# Substitutions in a minibinder against a bacterial PAAR motif-containing protein

Target, a bacterial PAAR motif-containing protein: MSKLVVVERDPVNGKDRHNVTGMTVSNPPVVYTGTAEFAYSGSMTQGLSDLVRVNEIAVALVTSRSALLPPETAPPAGKHSGPTGSSFVPPAPAPQPLSLVITDAPLGTGTPNAAAGSALLTINGVKVLLDGDPIDSCSGIGAPAGSNVRVQGQNFLTCAV

Starting binder: SPKIEILLPNFSILIEPDEDDPDYLSVTIYDENGDEIDKITEKLSKKKRIPINLESDGSLEIDVEYKDGKIKLKFKGKIGGYKLDFEIEIN

Folding the sequences together gives this model.
């Protein structure tokens, strides 16, 4: 089995998790404080290989980082698509929040998970990333949220797994 | 056509299927100004070793294996002060 090698700007999609505040839909509304999941949508943009390119596109490494699209500069800035159905953790107890504001900072960076990377292909001792590799999305709560990178920028360079 | 570039401070190495004959692999060495200083074209076969020797600037071996329509490349050596030790596969 082989997988395509990740390159610069390959998309990273999944979830992230943040501390939030908001108001409930109750009457009267009350302050909600809790956590919520959001859709993470970013790409591999940082720390790409400066040694190896595939058709002039830099290879991504386990030391590379993703960033949100569009870039996030400060809370509540940035594009966190949500809350959505499965990506929204409702408050407990009910009722549902009317609106949510992320209170964490900074936001937007995804880091390849410790399990990511080819066991067989390194560039000067650093593993390359492969299609489907787990990316730890930004998280404002103790555990990172999970996302995955998908290869889009090239369709011919593979690595055995 | 796939194109693999290895970028070093004083050299760059371009690896690509030959433009005229896809049964051949071309390895081209450029200096820091982008001028070609060496080019090696080898017919793809079961297995081949391509030595690159830049004298005082070091040496590199590229092991090429062509099997099942795929090209495997293994890079091993030290060139321009950089140790290269990796393997790639081209579909």
């Amino acid at each position: 089995m082989s997988k395509l090698v990740v390159v610069e700007r390959d998309p990273v999609n999944g979830k992230d998790r943040h501390n939030v505040t908001g108001m409930t839909v109750s009457n009267p509304p009350v302050v909600y404080t809790g956590t919520a999941e959001f859709a993470y949508s970013g790409s591999m943009t940082q720390g790409l290989s400066d040694l190896v390119r595939v058709n002039e596109i830099a290879v991504a490494l386990v030391t590379s980082r993703s960033a949100l699209l569009p870039p996030e500069t400060a809370p509540p800035a940035g594009k966190h698509s949500g809350p959505t159905g499965s990506s929204f953790v409702p408050p407990a107890p009910a009722p549902q929040p009317l609106s949510l504001v992320i209170t964490d900072a900074p936001l937007g960076t995804g880091t390849p998970n410790a399990a990511a990377g080819s066991a067989l292909l390194t560039i000067n001792g650093v593993k390359v990333l492969l299609d489907g590799d787990p990316i730890d999305s930004c998280s404002g709560i103790g555990a990172p949220a999970g996302s995955n990178v998908r290869v889009q920028g090239q369709n011919f360079l593979t690595c055995a797994v | 056509s796939p194109k693999i570039e290895i970028l070093l401070p004083n050299f760059s190495i371009l690896i690509e299927p030959d433009e005229d004959d896809p049964d051949y692999l071309s390895v081209t060495i450029y200096d820091e100004n982008g001028d070609e200083i060496d080019k090696i074209t080898e017919k793809l076969s079961k297995k081949k070793r391509i030595p690159i020797n830049l004298e005082s600037d070091g040496s590199l071996e590229i092991d090429v294996e062509y099997k099942d329509g795929k090209i495997k490349l293994k890079f091993k050596g030290k060139i321009g002060g950089y140790k290269l030790d990796f393997e790639i596969e081209i579909n």

All structures here are computed models of the binder with its target, so every binding outcome is a prediction, not a measurement.

## Trial 1: L84→I + D85→N

Q: Up, down, or flat: how does L84→I + D85→N in the binder affect predicted binding?

A: Flat. Reshaping one hydrophobic side chain and removing its neighbor's charge, both in binder strand 8, makes little difference. Neither version settles reliably on the target, so there are no contacts to compare, and the starting design stays.

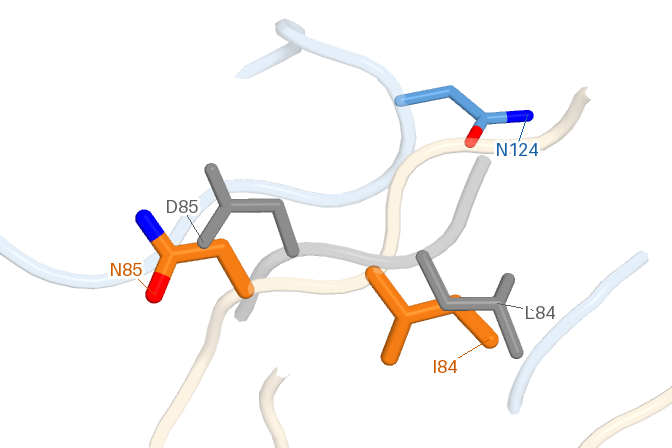
L84→I + D85→N near target N124, with old side chains in gray, new ones in orange and target residues in blue. These views use one predicted model apiece and draw its polar contacts as dashes; only those that persist from model to model count as bonds in the text.

## Trial 2: P2→R

Q: Could P2→R give the binder a tighter hold on the target?

A: Yes, a far tighter predicted hold. The binder now takes up a definite position, with R2, in its first strand, resting against target F156. Arginine's long, positively charged side chain can lie along an aromatic ring, which may help anchor the strand. The substitution is kept.

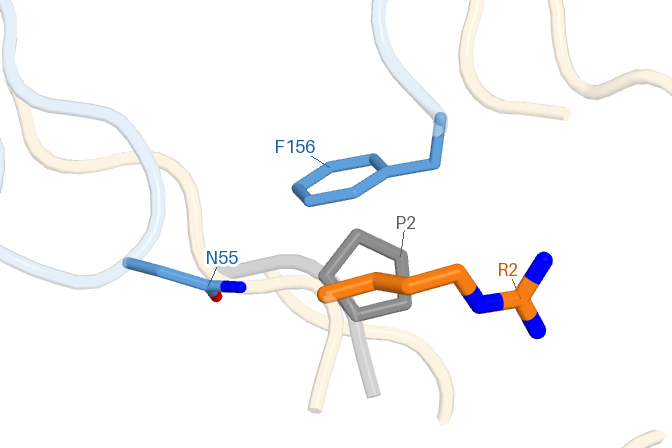
P2→R beside target N55 and F156.

## Trial 3: F86→Y

Q: Is predicted binding increased, decreased, or unchanged by F86→Y?

A: Increased. Binder position 86, in strand 8, lies against target L121 with either ring. Tyrosine adds a hydroxyl group but no new hydrogen bond to the target, so the contacts leave the gain unexplained. Y86 joins R2 in the best design so far.

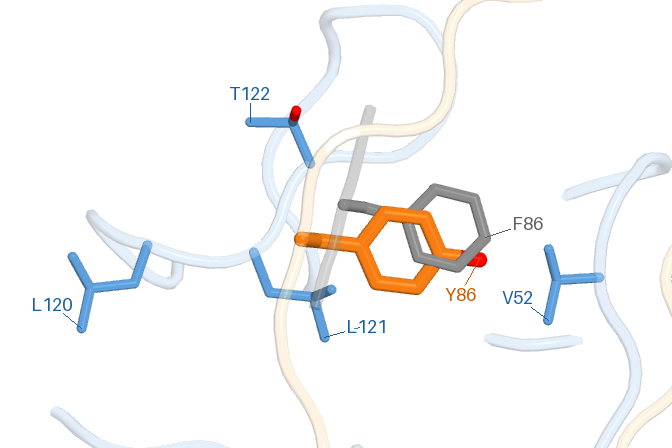
F86→Y with target V52, L120, L121 and T122.

## Trial 4: S1→F + L7→F + N91→M

Q: Does S1→F + L7→F + N91→M damage binding to the target?

A: It does; predicted binding suffers badly. Beforehand, binder S1 hydrogen-bonds to target N55, binder L7 meets target L51 and R53, and binder N91 hydrogen-bonds to target F156 and T158. The variant has no dependable placement and is dropped. Losing polar side chains at both termini could be responsible, as could the extra bulk at position 7.

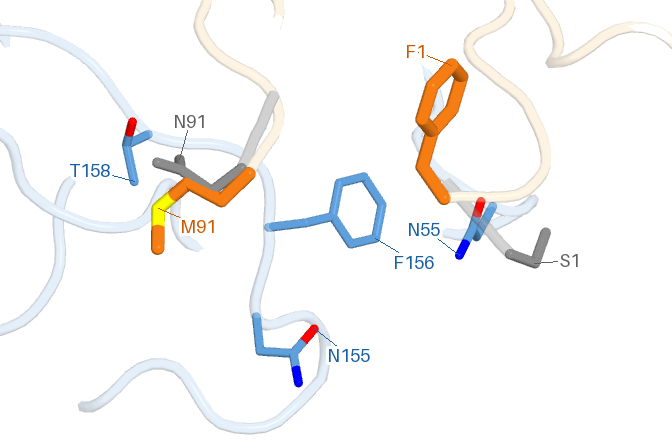
S1→F and N91→M with target N55, N155, F156 and T158.

## Trial 5: E89→Y

Q: Does E89→Y send predicted binding up, down, or leave it flat?

A: Down. In strand 8, binder E89 hydrogen-bonds to target T158 through both backbone and side chain. Tyrosine preserves only the backbone pairing, and binder L8 also loses touch with target L51. Glutamate seems to suit this spot, though its side-chain bond may not be the whole reason. E89 stays.

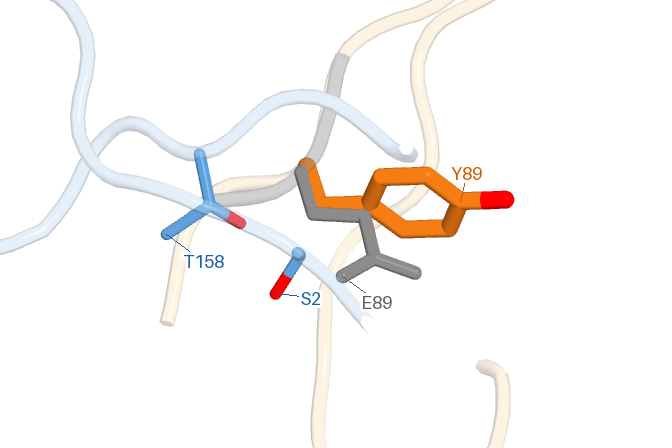
E89→Y next to target S2 and T158.

## Trial 6: R2→F

Q: Could R2→F tighten the binder's hold on the target?

A: No, the predicted hold is far looser. A phenyl ring might seem a natural partner for target F156, where binder R2 rests, yet the variant finds no convincing position. Arginine therefore appears to offer something beyond bulk or the mere absence of proline, and it is retained.

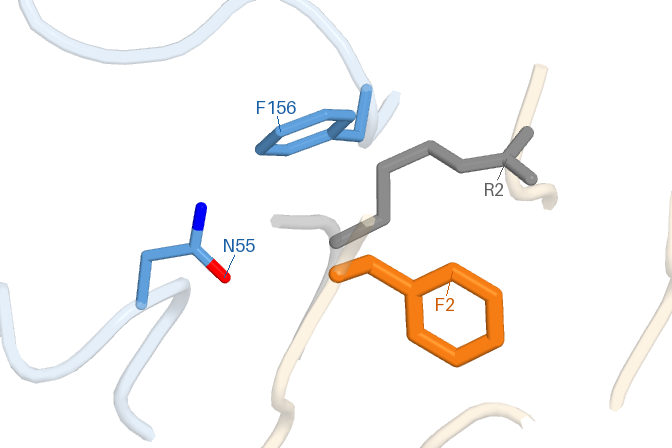
R2→F alongside target N55 and F156.

## Trial 7: E87→S + E89→L

Q: How would you classify predicted binding after E87→S + E89→L: increased, decreased, or unchanged?

A: Decreased, and sharply. Binder position 87 only grazes the target before and after. Binder L89 keeps the backbone pairing with target T158 but cannot make glutamate's side-chain bond, and binder L8 again leaves target L51. This echoes E89→Y, although either substitution could contribute. Neither is kept.

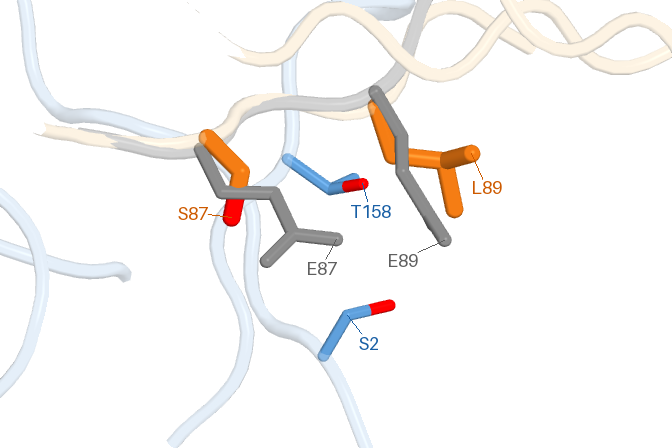
E87→S + E89→L with target S2 and T158.

## Trial 8: Y86→E

Q: Does Y86→E harm binding to the target?

A: It does; predicted binding suffers. Binder E86 still touches target L121 and even adds packing and hydrogen bonds with target T122, while binder L7 stops packing against target L51. Placing a charge beside a hydrophobic surface probably costs more than the new bonds repay. Y86 remains.

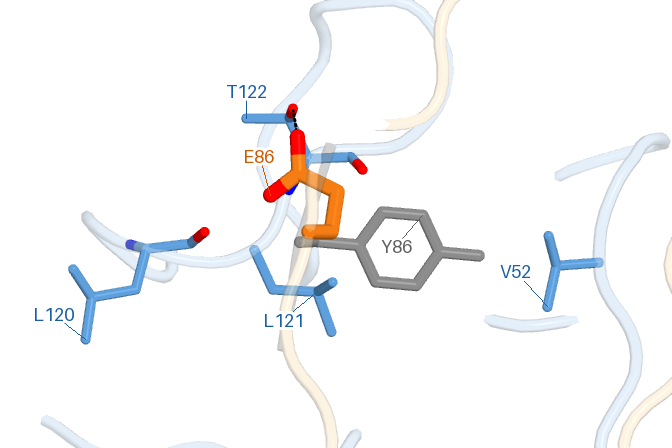
Y86→E among target V52, L120, L121 and T122.

## Trial 9: K83→E + L84→F + E87→N

Q: Up, down, or flat: where does predicted binding go with K83→E + L84→F + E87→N?

A: Up. The old strand 8 residues merely brush the target. Now binder E83 pairs backbone to backbone with target N124, binder F84 leans on target I123, and binder N87 pairs with and packs against target L120. The unchanged binder D85 also pairs with target T122, while binder I6 and L8 lose contact with target L51.

The longer run of strand pairing plausibly explains the gain, though no single substitution can take the credit. All three enter the best design so far.

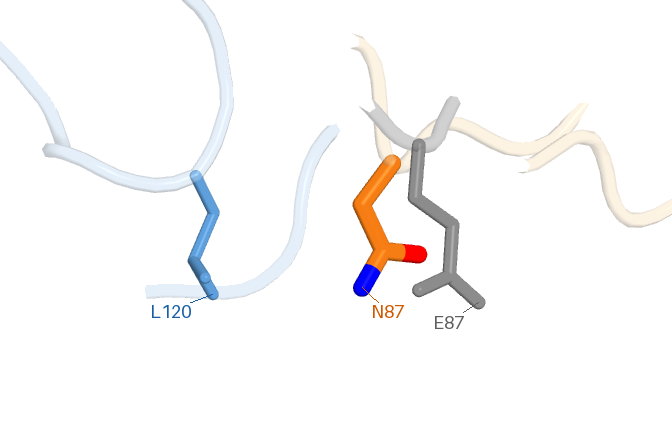
E87→N beside target L120.

## Trial 10: Y86→K + I88→L + I90→E

Q: Could Y86→K + I88→L + I90→E give the binder a firmer hold?

A: No, a much looser hold is predicted. Together, the old side chains cover target V52, L121, I123, F156 and L157. In the variant the binder shifts: its K86 makes a backbone hydrogen bond to target T122, its L88 skims target A119, and its E90 has no lasting contact. Pairing with target L120 and T158 disappears, and new contacts around target F156 do not compensate. Charges on this hydrophobic face are a likely cause, and the set is discarded.

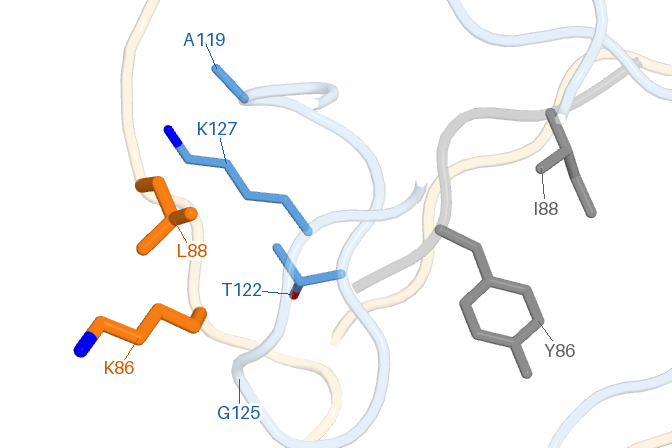
Y86→K and I88→L with target A119, T122, G125 and K127, the old binder superimposed on the new pose.

## Trial 11: E89→R

Q: Does E89→R leave predicted binding increased, decreased, or unchanged?

A: Decreased. In the best design so far, binder E89 shows only backbone pairing with target T158, and arginine preserves it. The charge reversal may matter, but the contacts do not explain the decline. Glutamate stays.

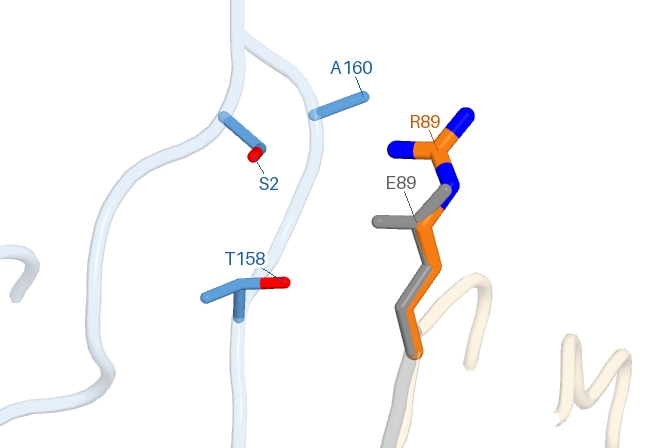
E89→R near target S2, T158 and A160.

## Trial 12: S1→M + R2→P + E83→K

Q: Is binding damaged by S1→M + R2→P + E83→K?

A: It is; predicted binding suffers severely. Binder S1, R2 and E83 engage target N55, F156 and N124, respectively, whereas the variant cannot be placed with confidence. Undoing the earlier gain at position 2 is an obvious suspect, but this trial cannot separate it from the other changes. None is adopted.

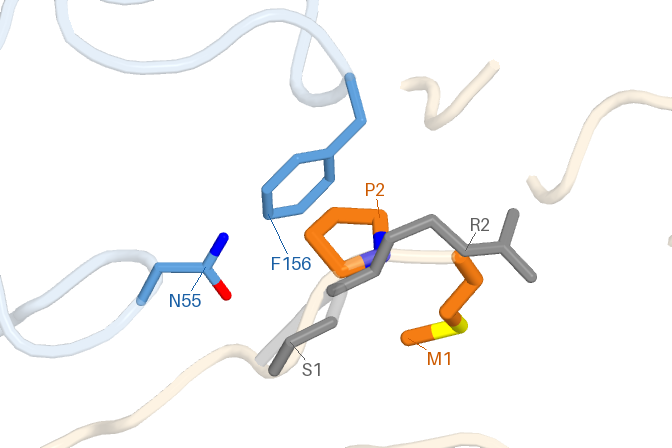
S1→M and R2→P with target N55 and F156, the variant overlaid on the earlier design's pose.

## Trial 13: K3→V + F84→L + Y86→D

Q: Is predicted binding up, down, or flat with K3→V + F84→L + Y86→D?

A: Down, by a wide margin. Binder K3 had paired with target N55, and the binder's rings at 84 and 86 had shared target I123. No clear binding arrangement survives. Aspartate at 86 fits the pattern of charges faring poorly there, although its effect is not isolated. The variant is set aside.

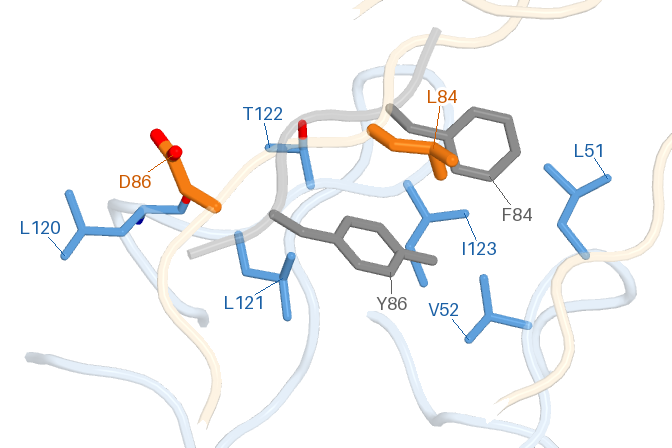
F84→L and Y86→D with target L51, V52 and L120 through I123.

## Trial 14: L7→E

Q: Might L7→E strengthen the binder's hold on the target?

A: No, the modelled hold is far looser. Binder E7, in strand 1, keeps the backbone pairing with target L51 and gains a salt bridge to target R53. However, leucine's packing against target L51 goes, as does that of binder E5 against target R53. The charge pair is apparently a poor trade for this packing, and L7 stays.

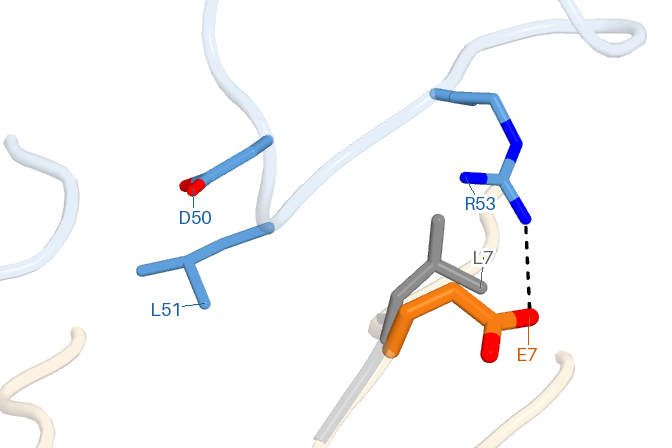
L7→E beside target D50, L51 and R53.

## Trial 15: K3→G + I4→H + E5→Y

Q: Increased, decreased, or unchanged: which describes predicted binding with K3→G + I4→H + E5→Y?

A: Greatly decreased. In strand 1, binder K3 pairs with target N55, binder I4 touches target L157, and binder E5 pairs with and forms a salt bridge to target R53. The variant has no settled position and is dropped. Glycine's flexibility, histidine's polarity and the missing negative charge could each play a part.

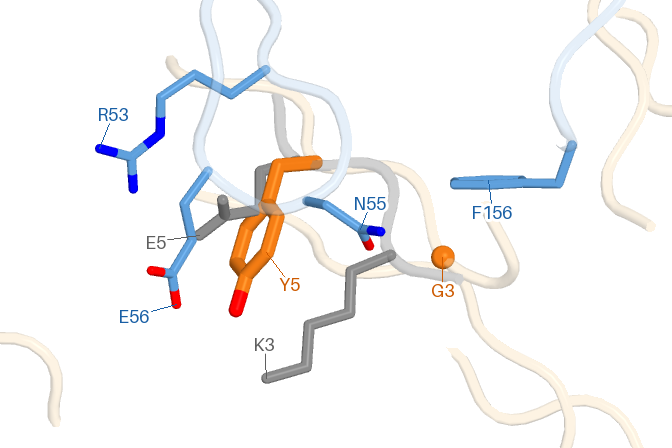
K3→G and E5→Y with target R53, N55, E56 and F156, the variant overlaid on the earlier design's pose.

## Trial 16: I4→V + D85→E + E89→Q

Q: Does I4→V + D85→E + E89→Q impair binding to the target?

A: It does; predicted binding suffers heavily. Binder I4 had rested on target L157, with binder D85 and E89 pairing with target T122 and T158. Each swap is chemically mild, yet together they leave no trustworthy complex. The contacts do not reveal which matters most, and all are rejected.

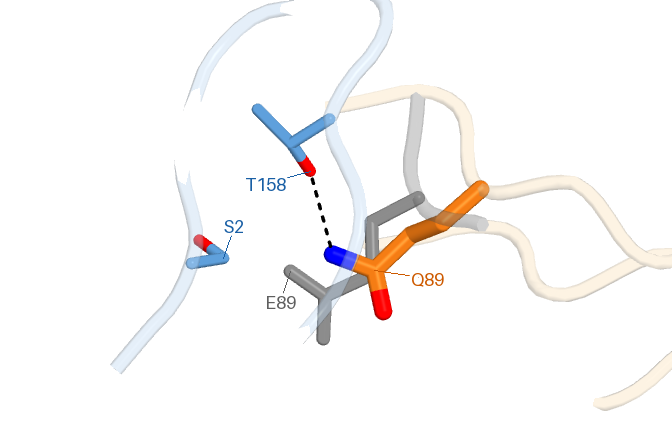
E89→Q next to target S2 and T158.

## Trial 17: R2→P

Q: Up, down, or flat: what does R2→P alone do to predicted binding?

A: Down, steeply. Proline still touches target F156, but packing is lost elsewhere: binder I4, F84 and I90 part from target L157, I123 and F156, respectively. Arginine thus seems to help seat both binder strands, even with the extended pairing along strand 8. R2 is kept.

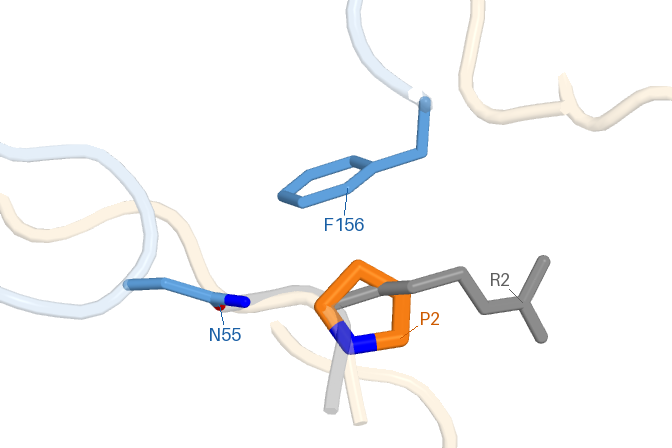
R2→P with target N55 and F156.

## Trial 18: Y86→M + I88→V

Q: Could Y86→M + I88→V give the binder a tighter hold on the target?

A: Yes, a tighter hold is predicted. Binder M86 keeps tyrosine's contacts with target L121 and I123 but not V52, and binder V88 still meets target L121 and L157. Nearby, binder D85 and N87 gain hydrogen bonds to target T122 and L120. Smaller side chains that remain hydrophobic may let the strands fit together better. Both substitutions are kept, with their separate contributions unknown.

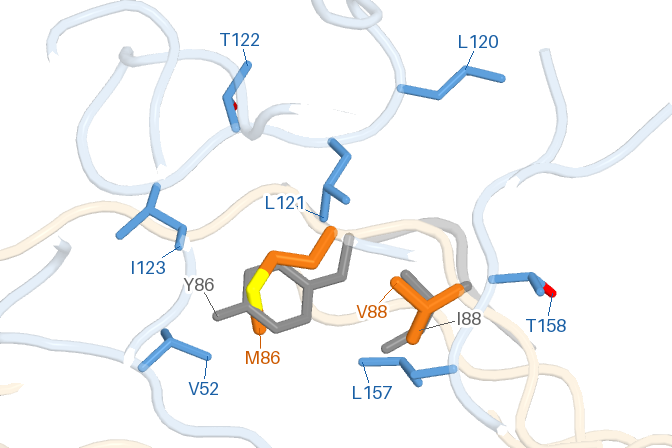
Y86→M + I88→V with target V52, L120 through I123, L157 and T158.

## The resulting design

The best design overall comes from trial 18 and is predicted to bind far better than the start. It carries P2→R + K83→E + L84→F + F86→M + E87→N + I88→V.

Final binder: SRKIEILLPNFSILIEPDEDDPDYLSVTIYDENGDEIDKITEKLSKKKRIPINLESDGSLEIDVEYKDGKIKLKFKGKIGGYEFDMNVEIN

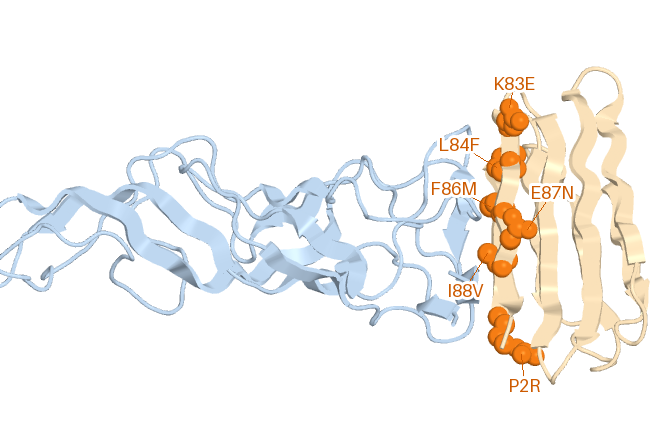
The whole final complex, with the target in pale blue, the binder in pale orange and side chains that differ from the start as orange spheres.

## What this target wants from a binder

The predictions favor a binder that pairs its strands with the target's backbone. In strand 1, binder K3, E5 and L7 pair with target N55, R53 and L51. Along strand 8 and its tail, binder E83, D85, N87, E89 and N91 pair with target N124, T122, L120, T158 and F156.

Around those bonds, the models favor hydrophobic packing: binder I4 on target L157, binder L7, Y82 and F84 around target L51, and binder I90 on target F156. Moderately sized binder M86 and V88 suit the patch formed by target L121, I123 and L157. Among the residues tried, the binder does best with arginine at 2, against target F156, and glutamate at 89. Its E5 supplies a salt bridge, and its polar termini add hydrogen bonds.

The predictions argue against replacing binder R2 or E89, and against putting a charge at binder positions 7 or 86, even when that creates a new salt bridge or hydrogen bond.